Scientist: The target is a germin-like protein from Mesangiospermae: MDVNTEDFFFSGLNKPGNTSNRLGSNVTAVDVNKIAGLNTLGISLARIDFAPYGLNPPHMHPQATEVLTVIEGTLLVGFVTSNPQNRLIFKVLNAGDVFVFPEGLIHFQFNRGHKNAVAIADLE

The starting minibinder is: NLPPEAVKRIKKAEKEIDNLNYSPQQKQKMKQSLLAIAFILKNELGAEDIEVKVDPEGNIYIIGTRGDKVRRIKLSPESLQ

Predicted starting complex, target first:
């Protein structure tokens, strides 16, 4: 079974997603459906676009830790710790800042600013 | 600094979540999401009041208001599994 360069390649993640929706955010996922060579490697990534006041609402990844890097703008990010503590851990990130969302925890990102924001999220 | 009425509504919503037909783990995640959303509405959007609505299908909507400004956020069960 031959492998090809194209099995490990994807272009176009520099293009903004459409944030004209009720949330003001968009997730452009790059997973095995975009890069066949990710099959069985247990990783993926996404570009996340945020209009002003855009929200990626609380959600979780049952079997993945997420590492988020802010590429453009400013984002308020956070997660809620496990029961019984249920504490909100949060931080305001600027471009170049990195934050980790532990596996299985409810987390979110919110653009508190008046300018667009962009993040790249890696899941493993 | 939520008004006492908003705190009361949040506590009522948590009890309503307990009555939904979801697993204990899903209900826990729903309550954690409610906490995060309430924080965003209050702390970042300046909501003076927060309402929580549950439709017949079990979808949860958190509504923050400040004067005539309204922000509505749906809590999707799919994203909590």

Colleague: Every structure and every effect on binding here is a computational prediction, not a measurement.

Scientist: Gln32→Arg/Ile40→Trp in the binder: good idea or bad idea for binding?

Colleague: Bad idea; predicted binding drops sharply. In the starting design, Gln32 lies against target Val80 and Ile106 and hydrogen-bonds to Asn86 and the Thr81 backbone, while Ile40 meets target Phe108 and Phe110. The variant has no reliable placement. Both replacements are larger, so crowding is plausible, though either could be responsible.

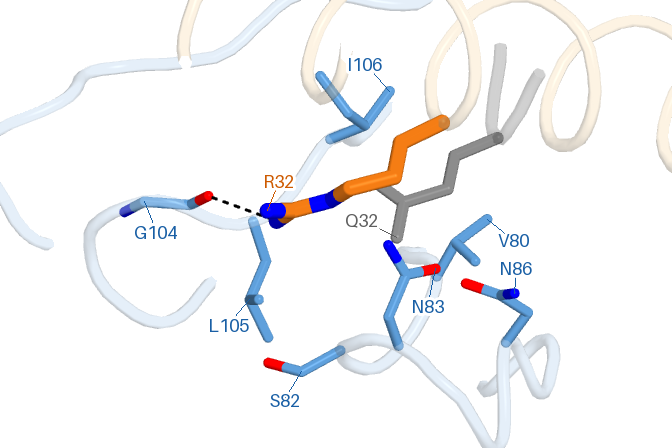
Gln32→Arg near target Asn83, Asn86 and Ile106, with the old side chain gray, the new one orange and target residues blue. The close-ups each come from a single predicted structure, whose polar contacts are dashed; the description keeps to bonds found in a majority of the models.

Scientist: Say we engineer in Gln32→Tyr/Ile40→Phe. Gain, loss or no real change?

Colleague: A large predicted loss, again without a trustworthy pose. Aromatic rings might seem suited to those hydrophobic target residues, but at least one of these sites may lack room. The starting design remains the current lead.

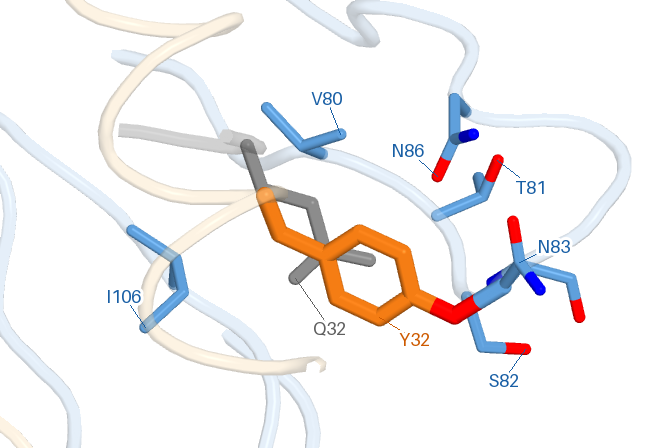
Gln32→Tyr beside target Val80, Asn86 and Ile106.

Scientist: Is the Leu35→Gln variant worse than the current lead?

Colleague: No, it is predicted to bind better, and it becomes the lead. Leu35, on the binder's second helix, only grazes target Val80 and Asn86. Glutamine's amide hydrogen-bonds to the Asn86 backbone, which leucine's side chain cannot do, and that probably explains the gain.

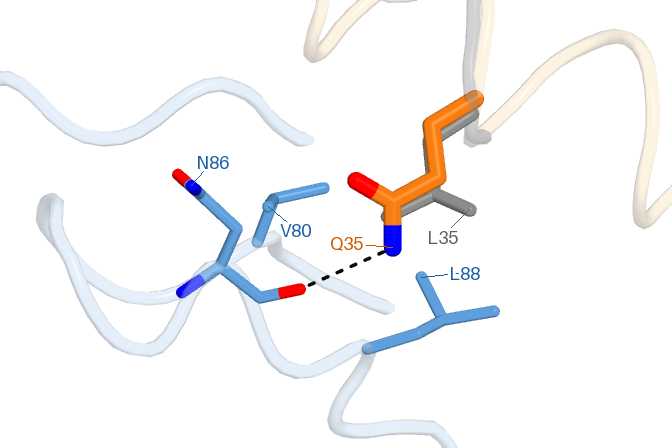
Leu35→Gln near target Val80, Asn86 and Leu88.

Scientist: Is Ser79→Tyr, in a binder loop, a good idea?

Colleague: Neither good nor bad; predicted binding holds about steady. In the current lead, Ser79 just skims target Pro58, His59 and Met60. Tyrosine rests against Pro57 and His59, and its backbone hydrogen-bonds to that of Met60. The extra contact brings no clear benefit, so serine stays.

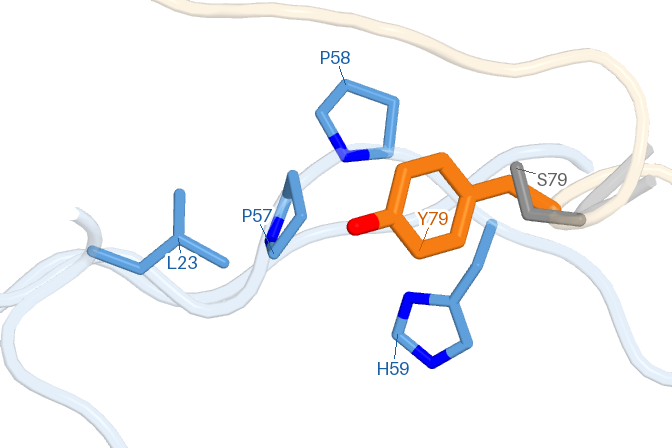
Ser79→Tyr beside target Pro57, Pro58 and His59.

Scientist: Gain or loss with Gln32→His/Ser33→Met/Leu45→Thr/Arg71→Trp?

Colleague: A heavy predicted loss, with no dependable pose. Besides Gln32, this alters Ser33 against target Pro58, Leu45 against target Phe110, and Arg71, which hydrogen-bonds to the backbone of target Leu23 and Tyr53. With so much disturbed, no single swap can be blamed.

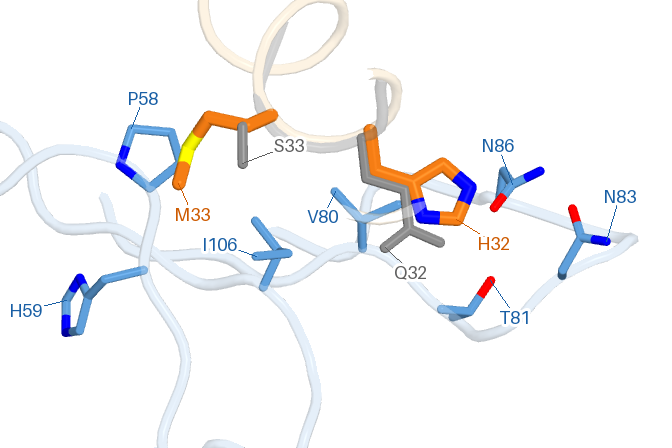
Gln32→His/Ser33→Met laid onto the lead's pose, near target Pro58, Val80, Asn86 and Ile106.

Scientist: Does Ala36→Val/Ser79→Tyr bind worse than the current lead?

Colleague: No, predicted binding improves, and both swaps carry forward. Ala36, on the second helix, touches target Phe108; valine also reaches Pro58, apparently filling a small hydrophobic gap. Tyr79 leans on target His59. Elsewhere, binder Gln28 gains hydrogen bonds to target Asn83 and Asn86, while Gln32 loses touch with target Ile106. Since Tyr79 alone changes little, valine probably drives the gain, though the pair may cooperate.

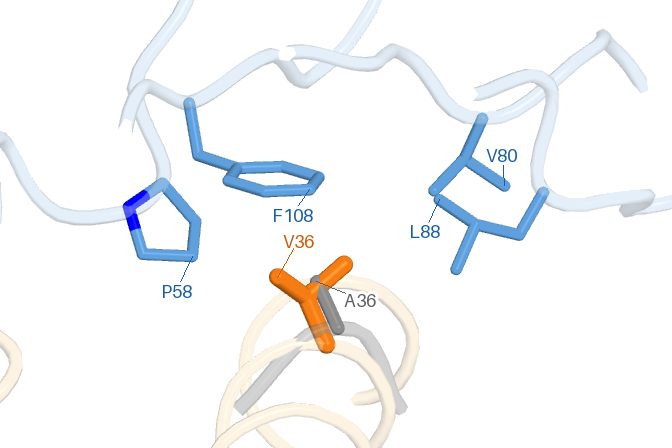
Ala36→Val among target Pro58, Val80, Leu88 and Phe108.

Scientist: Good or bad idea: Gln28→Glu/Gln32→Val/Ser33→Asn/Val36→Leu?

Colleague: Bad; expected affinity falls steeply. Glu28 loses the hydrogen bonds to target Asn83 and Asn86, Val32 cannot bond to Asn86, and binder Lys29 releases the target's Gly104 backbone. Asn33 still meets target Pro58, and Leu36 extends to target Val80 and Leu88. Added hydrophobic contact seems not to repay the lost polar ones, but the swaps cannot be separated.

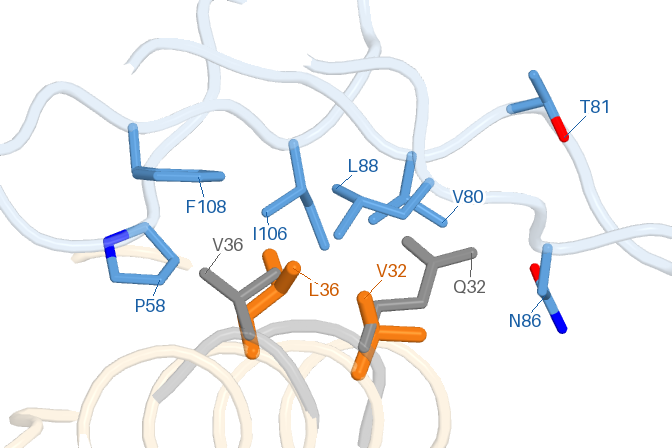
Val36→Leu and Gln32→Val near target Pro58, Val80, Asn86 and Phe108.

Scientist: Say we make just Gln28→Tyr. Gain, loss or no change?

Colleague: A predicted loss. Tyrosine keeps hydrogen bonds to target Asn83 and Asn86 and also presses against both, so the contacts don't explain the drop.

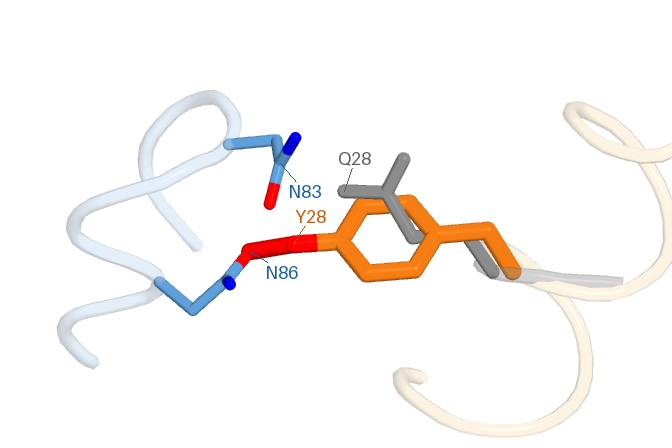
Gln28→Tyr beside target Asn83 and Asn86.

Scientist: Is Gln28→Asp/Ile37→Val/Glu44→Asp/Tyr79→Phe worse than the current lead?

Colleague: Yes, it is predicted to be worse. Asp28 bonds to target Asn83 but no longer Asn86. Asp44 keeps the salt bridge to target Arg112 and contact with Phe110, but loses Leu76. Val37 and Phe79 still meet target Pro58 and His59, respectively. Every swap trims a side chain, so reduced reach may be the cost.

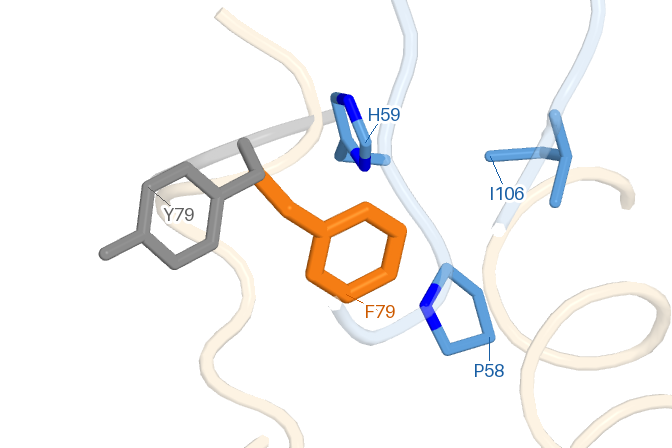
Tyr79→Phe near target Pro58, His59 and Ile106.

Scientist: Is Arg71→Trp on its own a good idea?

Colleague: No; modelled binding drops. From the binder's third strand, arginine donates hydrogen bonds to the backbone of target Leu23 and Tyr53, whereas tryptophan finds no lasting contact. Binder Gln32 regains target Ile106, and Gln35 regains the Asn86 backbone bond missing in the current lead, but that apparently cannot compensate.

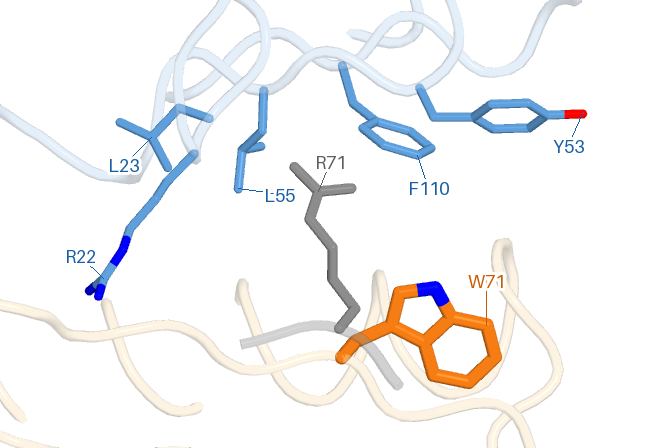
Arg71→Trp near target Leu23, Tyr53 and Leu55.

Scientist: Gain or loss from Gln28→Glu/Lys29→His/Ser33→Gly/Leu80→Phe?

Colleague: A predicted gain, and this becomes the lead. Glu28 touches target Asn83 without the earlier hydrogen bonds. His29 keeps target Ile106 but gives up Met60 and the Gly104 backbone bond, and Gly33 mostly withdraws from target Pro58. Meanwhile binder Phe80, in a loop, settles against target Pro58 and Ile106, where leucine only brushed Met60 and Ile106. Binder Gln32 also recovers Ile106. Glycine may make room for the ring, though no swap is isolated. Glu28 also appears in an earlier losing variant, so its effect may depend on its neighbours.

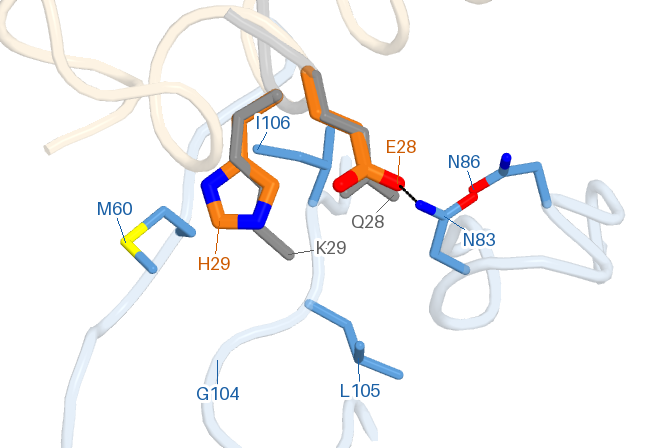
Lys29→His and Gln28→Glu near target Met60, Asn83, Gly104 and Ile106.

Scientist: Is Ile37→Leu/Ile40→Val/Leu45→Ala/Tyr79→Phe worse than the current lead?

Colleague: Yes, far worse in the prediction. Each keeps its target partners: Leu37 has Pro58, Val40 has Phe108 and Phe110, Ala45 has Phe110, and Phe79 has Pro57, His59 and Met60. However, binder Leu75 slips off target Pro58. The smaller residues at 40 and 45 may cover the phenylalanines less snugly, but the contacts alone hardly explain so large a fall.

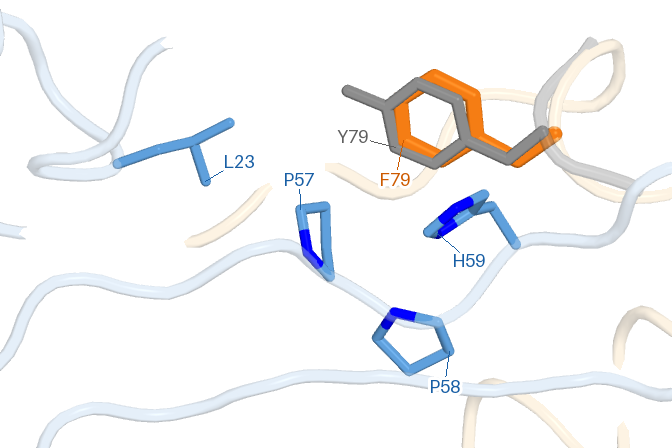
Tyr79→Phe beside target Pro57, Pro58 and His59.

Scientist: Ile37→Phe/Glu44→Gln/Leu75→Ile/Phe80→Glu: good idea or bad?

Colleague: Bad; predicted affinity plunges, and the binder docks differently. Phe37 leaves target Pro58 for Val80, Leu88 and Phe108, and Ile75 leaves it for Leu88 and Phe90. Uncharged Gln44 loses the salt bridge to target Arg112 and moves to Leu55 and Pro57. Glu80 makes no stable contact. Losing both a charge pair and an aromatic contact could plausibly unseat the original arrangement.

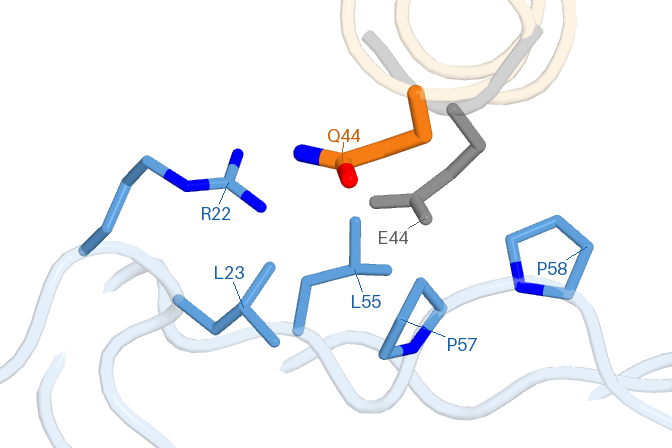
Glu44→Gln near target Leu55, Pro57 and Pro58, with the lead laid onto the variant's pose.

Scientist: Say we put in Ile10→Val/Ala38→Val. Gain, loss or no change?

Colleague: No real change is predicted. These positions, on the binder's first and second helices, make no sustained target contact before or after.

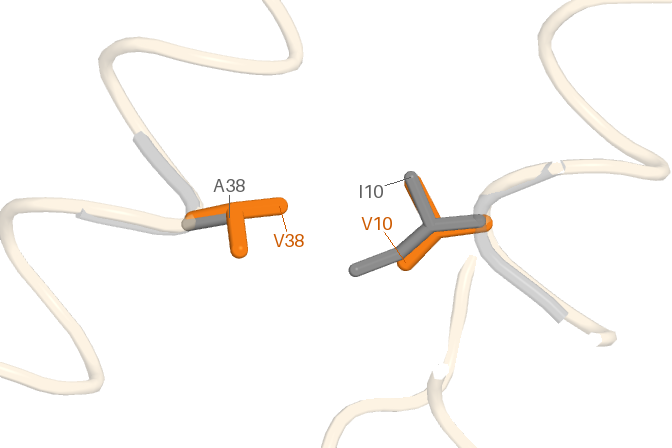
Ile10→Val/Ala38→Val, with no target residue close enough to draw.

Scientist: Is Gln26→Ile/Met30→Ala worse than the current lead?

Colleague: No, it is computed to be about equivalent. Both lie on the second helix, yet neither engages the target in either form.

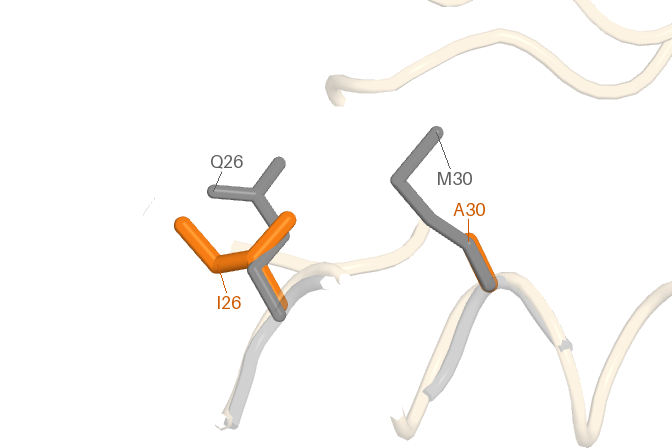
Gln26→Ile/Met30→Ala, with no target residue near enough to show.

Scientist: Good or bad idea: Arg9→Asn/Tyr61→Asn?

Colleague: Neither; expected binding holds steady, and the lead is unchanged. These sites, on the binder's first helix and second strand, stay out of the interface.

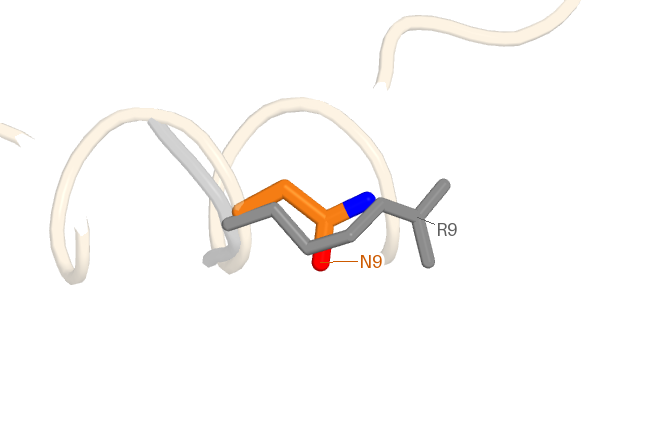
Arg9→Asn, with no target residue within drawing range.

Scientist: Which design comes out best?

Colleague: The one carrying Gln28→Glu/Lys29→His/Ser33→Gly/Leu35→Gln/Ala36→Val/Ser79→Tyr/Leu80→Phe. It has a confidently modelled interface and is predicted to bind far better than the start: NLPPEAVKRIKKAEKEIDNLNYSPQQKEHMKQGLQVIAFILKNELGAEDIEVKVDPEGNIYIIGTRGDKVRRIKLSPEYFQ

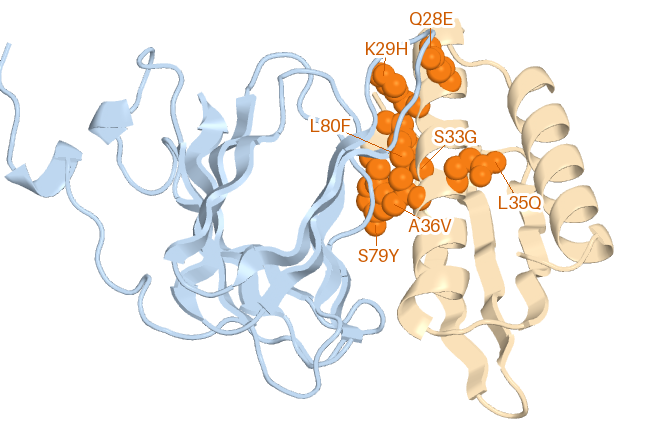
The whole final complex, with the target pale blue, the binder pale orange and the changed side chains as orange spheres.

Scientist: So what does this target want from a binder?

Colleague: The predictions favor closely fitted hydrophobic side chains edged by polar anchors. On the binder's second helix, Val36, Ile40 and Leu45 cover target Phe108 and Phe110, while Phe39 meets target Leu88 and Phe90. Binder Val36, Ile37, Leu75 and Phe80 surround target Pro58. The aromatic at 80, which also reaches target Ile106, is favored together with Gly33, His29 and Glu28. Binder Ile73 meets target Leu55, and Tyr79 lines the target's Pro57 to Met60 loop, though it is neutral alone.

For anchors, they favor binder Gln32 bonding to target Asn86, a full-length acid at 44 for target Arg112, and Arg71 for the target's Leu23 and Tyr53 backbone. Glutamine beats leucine at 35, although its hydrogen bond does not persist in the final model.

They argue against tyrosine at 28 and tryptophan at 71. Less certainly, because the swaps come in groups, they disfavor replacing Gln32, resizing Ile40, shrinking Leu45, and shortening or neutralizing Glu44. Swaps away from the interface make little predicted difference, and extra contacts alone do not ensure a gain.